# Side-chain changes in a minibinder against a Bacillus lipoprotein

The target was a small peptidoglycan-associated lipoprotein from Bacillus, possibly a single domain of it. Its binding site combined helix, strand and loop residues into a hydrophobic patch bordered by charged side chains.

Target sequence: MKPYLILVLVLFLLSSCSSEEKPMIQTDGVNLIFFTDDAHFEKEISYYDAILELRKTYPTLVNKMKVITPNDLDRLEEQLHVDEFPALLITNGNTIIFSVEGAAPKEEIINPVVQLLSSN

Starting minibinder, 67 residues: DEEERKRILFEAFYDARFAIFMAYLDIREEIRENGEDPDEELEELSKIYQDILSALEEFYQEVKKAQ

In silico complex, binder last:
Amino acid sequence: MKPYLILVLVLFLLSSCSSEEKPMIQTDGVNLIFFTDDAHFEKEISYYDAILELRKTYPTLVNKMKVITPNDLDRLEEQLHVDEFPALLITNGNTIIFSVEGAAPKEEIINPVVQLLSSN
Amino acid sequence: DEEERKRILFEAFYDARFAIFMAYLDIREEIRENGEDPDEELEELSKIYQDILSALEEFYQEVKKAQ
Repeated sequence: MKPYLILVLVLFLLSSCSSEEKPMIQTDGVNLIFFTDDAHFEKEISYYDAILELRKTYPTLVNKMKVITPNDLDRLEEQLHVDEFPALLITNGNTIIFSVEGAAPKEEIINPVVQLLSSN
Repeated sequence: DEEERKRILFEAFYDARFAIFMAYLDIREEIRENGEDPDEELEELSKIYQDILSALEEFYQEVKKAQ
């Protein structure tokens, strides 16, 4: 049995969980955006660890995080630009207020995010 | 209408990809904490995750073509 049947079932289950207003790339307030690329898996490990740790402190922020792939860039080109994958961004509206791109230790991802979010 | 249906399908695809990604991170952490052979188990998880992502991308492209 191909895993595609499982994906179809997941898609059916998730369609009942659409957002109330159905905004696309709605950026009211502070949002977290993760740019992921399967060609750079080893660089992403620190980002995975950082995202899981940030979820403990900021569960609402992480639960609404946007996950962007290279195939999505044509659709999102106008709004956001990154030079290297992986990348983690914090936006407020359409403004990037923090970014980290490329290979980075977990602490270089987490510490600036926590400092930025906790100082407000 | 057709444009609203297209938006709902795209949002469902995006939500599914996010859910799969977060499940991948949770399973990855479970393996790191409790796996008998974490390095081997993480490699297998990564292969499965990439296969699922590829399948989801193929499905998304088929939905775009049907519109």

All structures and binding outcomes described here were computational predictions, with none measured experimentally.

In the starting model, helix 1 of the binder lay across the patch and formed salt bridges with target D49, R55 and D72, while helix 2 touched target D38 and F41. Each candidate was made from the current lead, the best design so far, and compared with it.

## Helix 1 and the hydrophobic patch

The first candidate, F10N+A16R, replaced a phenylalanine that grazed target R75 and an alanine with no lasting target contact. The pair spared predicted affinity, and the starting design remained the lead. Neither new residue engaged the target steadily, although the binder shifted, gaining a salt bridge from its E44 to target K2 and losing the helix 2 contacts with target D38 and F41.

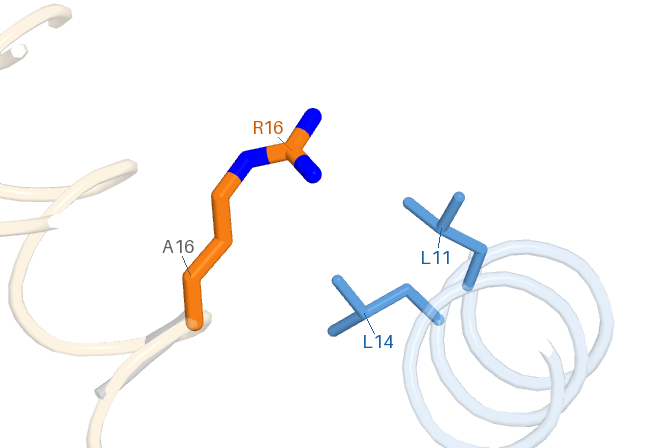
A16R with target L11 and L14, the earlier binder overlaid on the new pose; the old side chain is gray, the new one orange and target residues blue. Only one of the repeated predictions is pictured each time, with dashes for its possible hydrogen bonds; some don't hold up in repeat predictions, and the text doesn't count them.

In E11D+R17A, binder E11 had only brushed target K22, whereas R17 had hydrogen-bonded to the backbone of target V67, rested on T69 and paired with D72. Together, the changes were a severe setback for predicted binding. The binder could no longer be placed reliably. Loss of the arginine's contacts seemed the likelier cause, but the two changes were not separated.

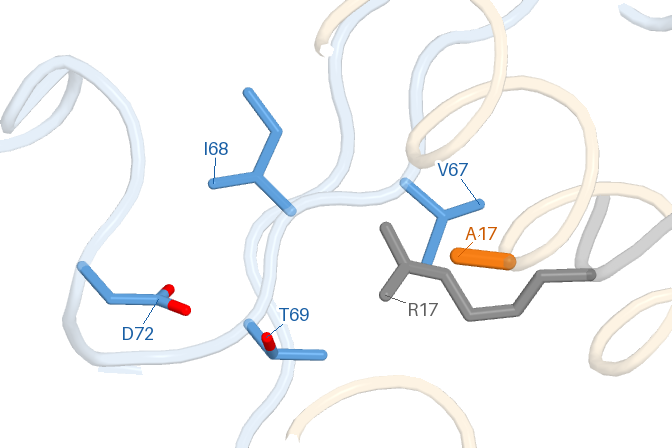
R17A beside target V67, I68, T69 and D72.

F21D replaced a ring that sat among target F34, Y48, I51, M65 and V67. For this variant, modelled binding deteriorated sharply, and no dependable complex emerged. Burying a carboxylate among these largely nonpolar residues would probably cost it its hydration with little in return.

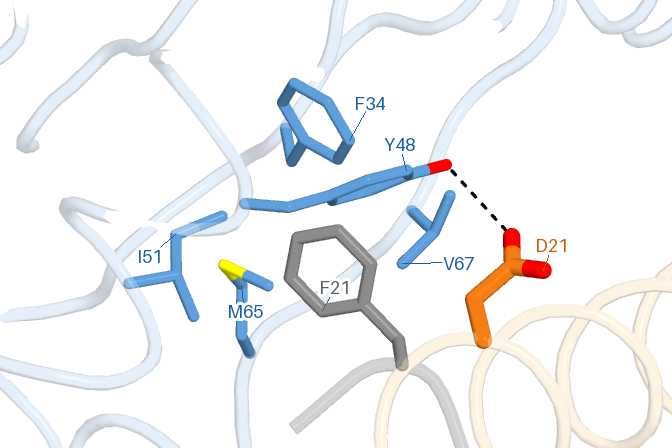
F21D with target F34, Y48, I51, M65 and V67.

F21V put a small, branched hydrocarbon at the same position. Predicted binding dropped steeply, leaving the binder's placement uncertain. Hydrophobicity alone was apparently insufficient, perhaps because valine could not span the five target residues reached by the ring.

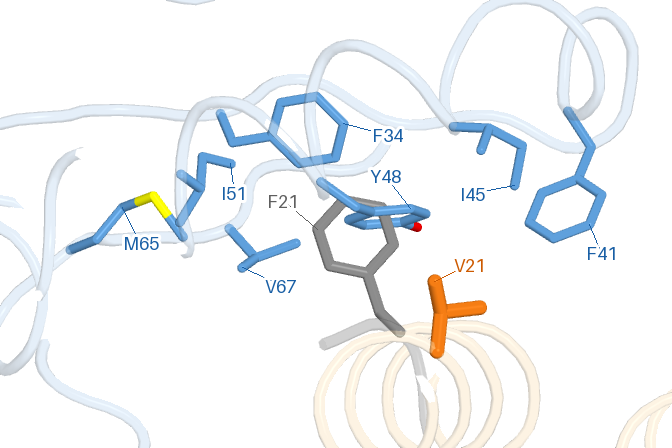
F21V amid target residues including F34, Y48, I51 and V67.

F21Y+E57K added a hydroxyl to that ring and reversed the charge of a helix 2 residue that had skimmed target N71. The combination badly compromised predicted affinity and gave no trustworthy pose. A poorly accommodated hydroxyl would fit the idea of a close, nonpolar fit around binder F21, although E57K may have contributed.

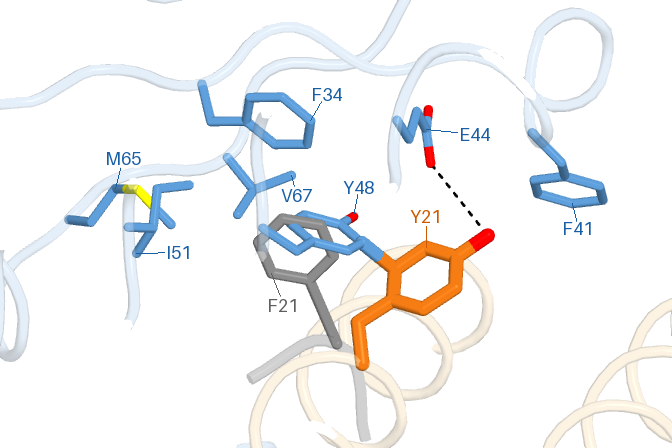
F21Y with nearby target residues, including F34, E44, Y48 and M65.

## Around the target helix

Y24F removed the hydroxyl from a binder tyrosine that lay against target Y48. The change was an improvement for predicted binding, and this candidate became the current lead. The new ring touched both target F41 and Y48. Elsewhere, binder Y49 reached target F41, binder D15 paired with target K22, and binder Q50 exchanged packing on target D38 for a hydrogen bond to its backbone. A fully nonpolar ring plausibly settled better against the two target aromatics.

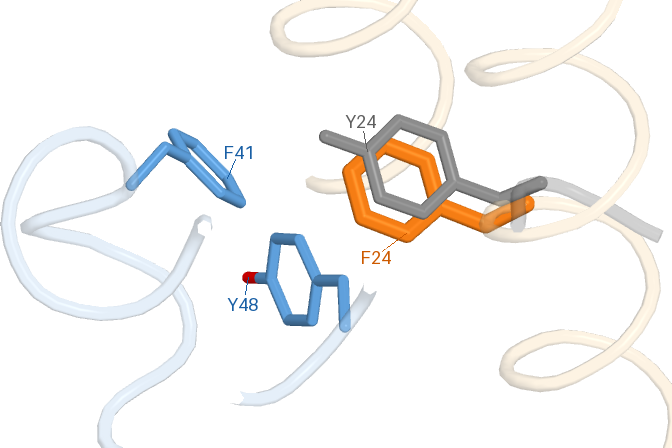
Y24F next to target F41 and Y48.

D26E lengthened the acidic side chain that formed a salt bridge with target R55. Predicted binding deteriorated greatly, and the complex had no reliable arrangement. Since the charge was preserved, side-chain geometry may have mattered, but no contacts were available to explain so large an effect.

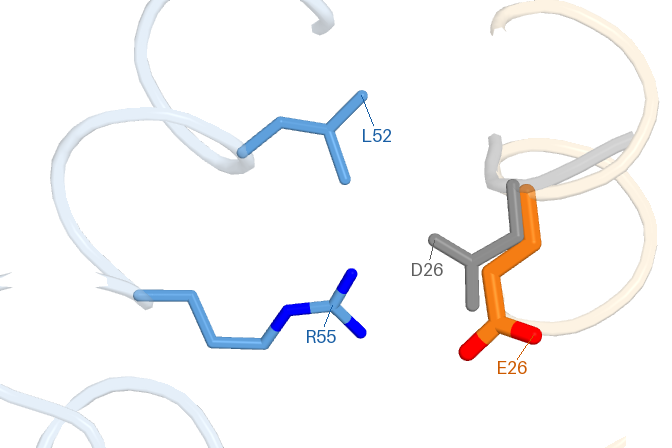
D26E with target L52 and R55, the variant overlaid on the earlier pose.

R17H+L25Y altered the arginine that contacted target V67, T69 and D72, together with a leucine nestled against target Y48, I51 and L52. Given both changes, computed binding fell drastically, with no credible pose. Tyrosine may have crowded the target helix, and histidine lacks arginine's reach, but neither could be blamed individually.

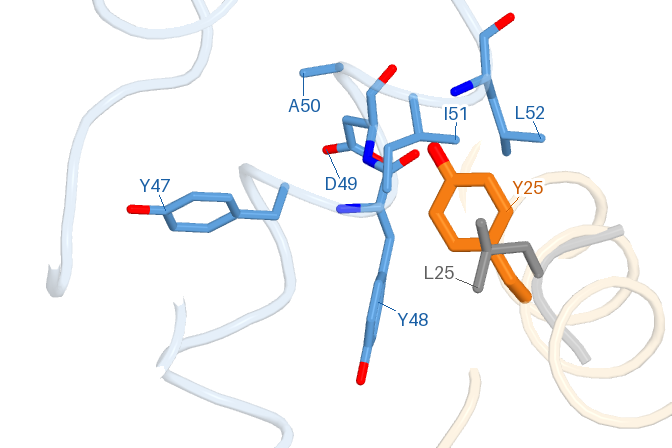
L25Y near target Y48, I51 and L52, the variant superposed on the earlier pose.

## The N-terminal half of helix 1

I8A+F13K changed an isoleucine without stable target contacts and a phenylalanine that lightly touched target R75. The pair boosted predicted affinity and joined Y24F in the current lead. Neither new side chain held a steady contact, but the pose shifted: binder F10 met target M24 and I25, and binder Y14 left target D72 for I25. The benefit therefore seemed indirect and could not be assigned to either change.

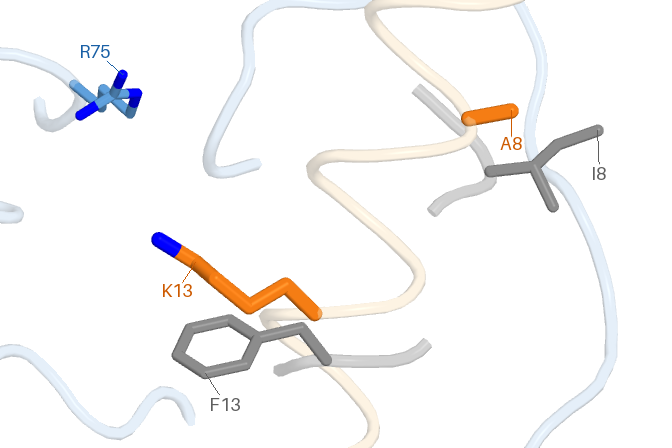
I8A+F13K, shown with target R75.

In this lead, binder D15 had no persistent partner, and R17 only grazed target T69 and D72. Introducing D15Q+R17D was a setback for modelled binding. The glutamine remained unengaged, while the new aspartate lay close to target D72. The binder moved, giving up its packing on target M24 and I25. Repulsion between the two acids was a plausible cause, though R17D was not tested alone.

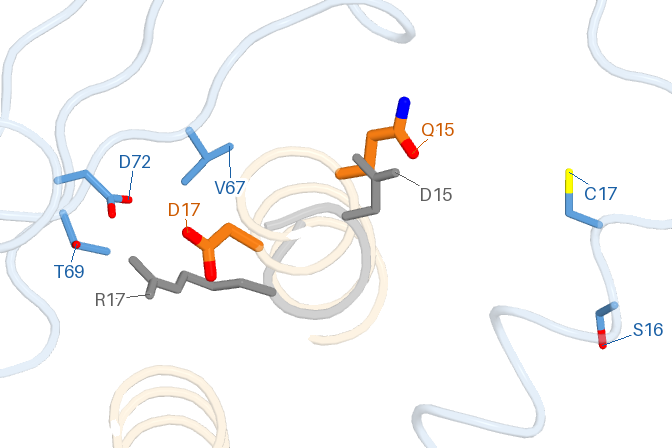
D15Q+R17D with target S16, C17, V67, T69 and D72.

Y14M replaced a tyrosine that leaned on target I25 and hydrogen-bonded to the backbone of target V67. For this variant, predicted binding improved, and the change was carried forward. Methionine made only glancing contact with target V67, I68 and D72, while binder K13 gained a salt bridge to target D72 and binder F18 lost contact with target V67. The flexible side chain may have allowed the new bridge to form; its own contacts did not explain the gain.

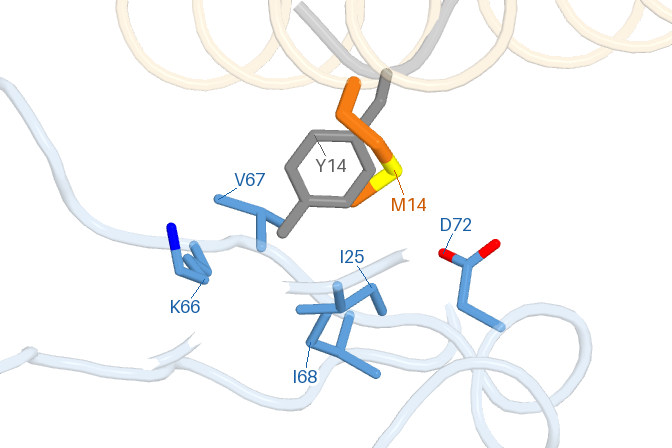
Y14M among target I25, K66, V67, I68 and D72.

## Helix 2 and the central face of helix 1

S46R+Y49R changed two helix 2 residues that rested on target F41, the tyrosine also packing against and hydrogen-bonding to target D38. Predicted binding dropped sharply. Both arginines formed salt bridges with target D38, but binder R17 lost the bridge it had made to that residue in the current lead, and binder R28 lost its packing on target Y48. The added charges appeared to compete for an acid that already had a partner.

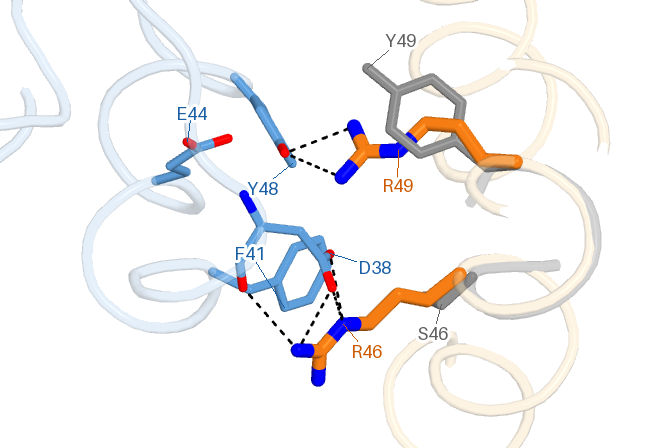
S46R+Y49R with target D38, F41, E44 and Y48, the earlier binder overlaid on the new pose.

F21D+D26E combined two earlier changes, affecting the ring in the hydrophobic patch and the partner of target R55. The combination severely compromised predicted affinity and left the pose unresolved. Each had been damaging alone, and the changes since added to the lead evidently did not compensate.

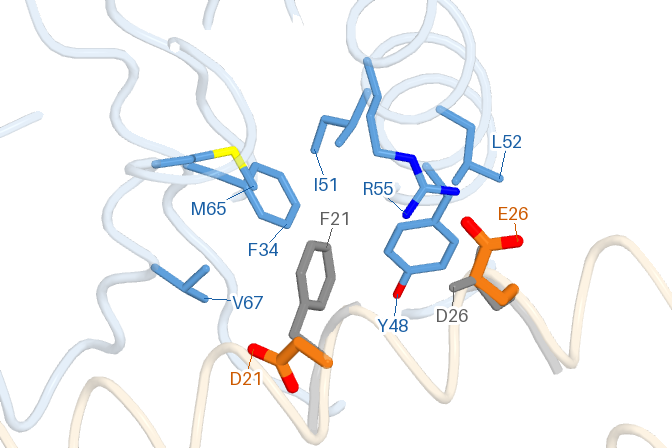
F21D+D26E near target F34, Y48, I51 and R55, the variant placed on the earlier pose.

F18D replaced a ring lying on target N63 and M65. It was a major setback for expected binding. In a shifted pose, the aspartate touched target K66 and hydrogen-bonded to the backbone of V67, while the bridges from binder K13 to target D72 and from binder R17 to target D38 disappeared. The new polar contact probably could not replace the broad packing of an aromatic ring.

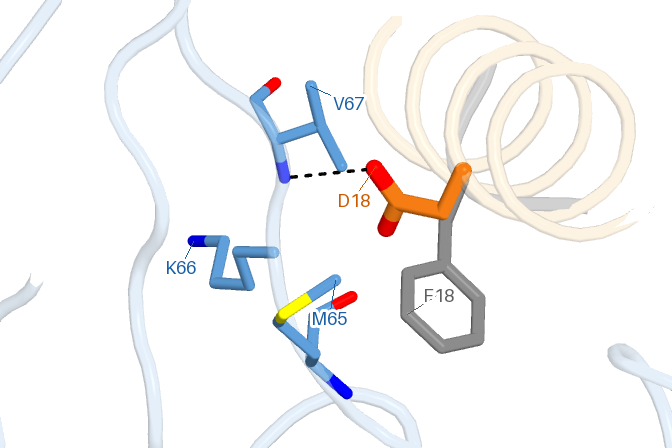
F18D with target M65, K66 and V67, the earlier binder superposed on the new pose.

Y49R alone removed the tyrosine that contacted target D38 and F41, leaving binder S46 intact. Modelled binding deteriorated greatly. The arginine paired with target D38 and hydrogen-bonded to target Y48, but binder R17 again lost its bridge, and binder F24 lost contact with target F41. This change was thus sufficient for a large loss, possibly by disturbing both aromatic packing and charge pairing.

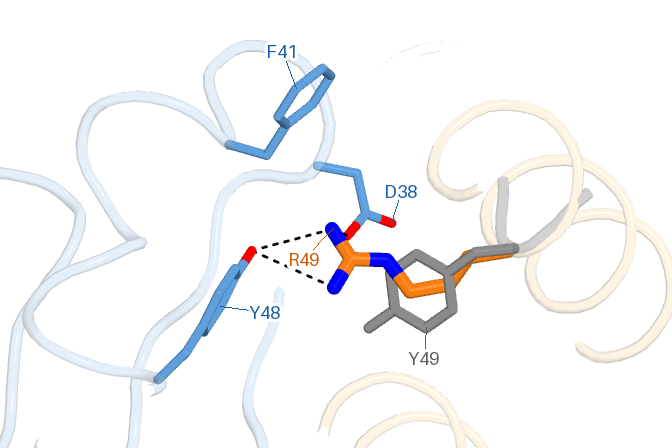
Y49R beside target D38, F41 and Y48.

## The charged rim

R17V removed the binder's salt bridge to target D38. Given this change, predicted binding dropped. Valine packed against target V67, but binder Y49 lost its hydrogen bond to target D38 and binder F10 left target I25. A small hydrophobic contact apparently did not repay the lost interactions.

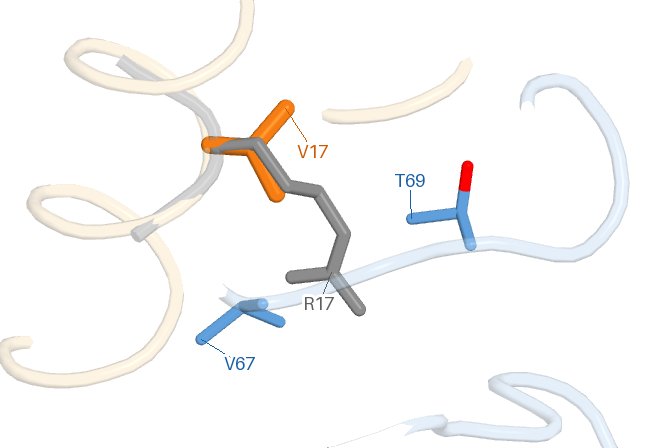
R17V with target V67 and T69, the earlier binder overlaid on the new pose.

D26L exchanged the aspartate paired with target R55 for a nonpolar residue. The mutation compromised predicted affinity. Leucine scarcely reached target L52 and R55, the pose shifted, and binder M22 lost contact with target I51. Taken with the larger loss from D26E in an earlier lead, this suggested that the position favored a side chain both short and acidic.

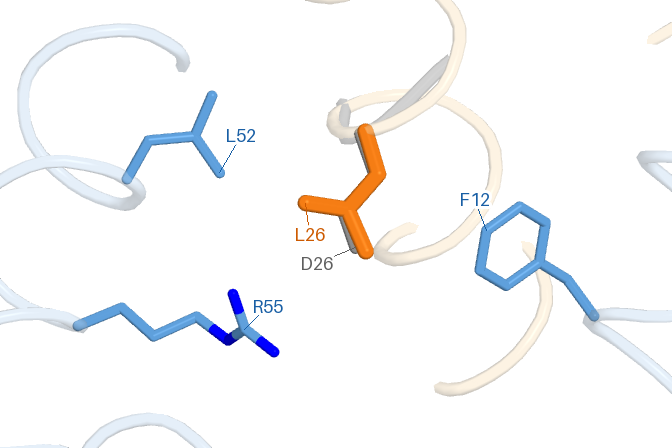
D26L with target F12, L52 and R55, the earlier binder placed on the new pose.

R17Y put an aromatic ring in place of the arginine bridging to target D38. It was a large setback for predicted binding. Tyrosine settled on target T69 as the binder shifted, losing packing on target I25 and I45 and the hydrogen bond from binder Y49 to target D38. As with valine, packing seemed a poor substitute for a long, positively charged side chain.

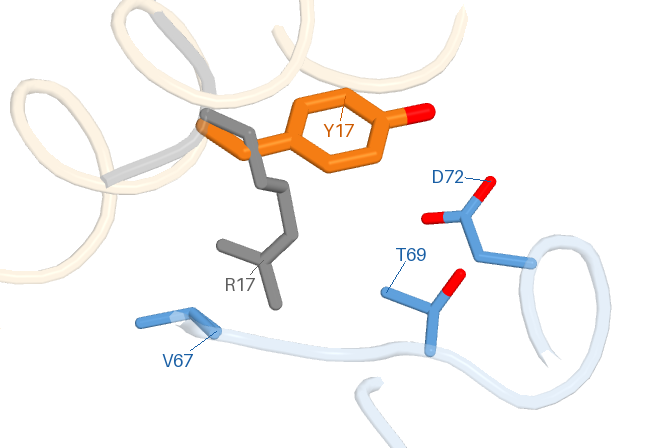
R17Y with target V67, T69 and D72, the earlier binder superposed on the new pose.

## The interface as a whole

The best design carried I8A+F13K+Y14M+Y24F. Its complex was modelled with confidence, and its predicted binding was far better than that of the start.

Final sequence: DEEERKRALFEAKMDARFAIFMAFLDIREEIRENGEDPDEELEELSKIYQDILSALEEFYQEVKKAQ

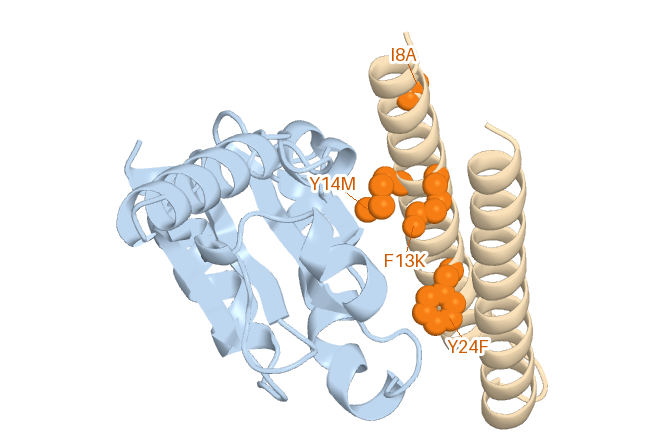
The final complex, with the target pale blue, the binder pale orange and side chains differing from the start as orange spheres.

The predictions favored a nonpolar binder face centred on F21, where no tested substitute was tolerated. Around it, binder F18 covered target N63 and M65, binder L25 lay along the target helix, and binder F24 and Y49 shared target F41. Phenylalanine was preferred to tyrosine at position 24, and tyrosine to arginine at 49. Nearer the N-terminus, methionine was favored at 14, as was the pairing of A8 with K13.

At the rim, the models favored aspartate at binder position 26 opposite target R55, and arginine at 17 within reach of a target acid. Binder R28 and R32 also paired with target D49, although neither was varied. The changes to avoid were acids in place of the rings at 18 and 21, a smaller side chain at 21, a longer or nonpolar one at 26, loss of the arginine at 17, and added arginines that gained salt bridges at the expense of existing contacts.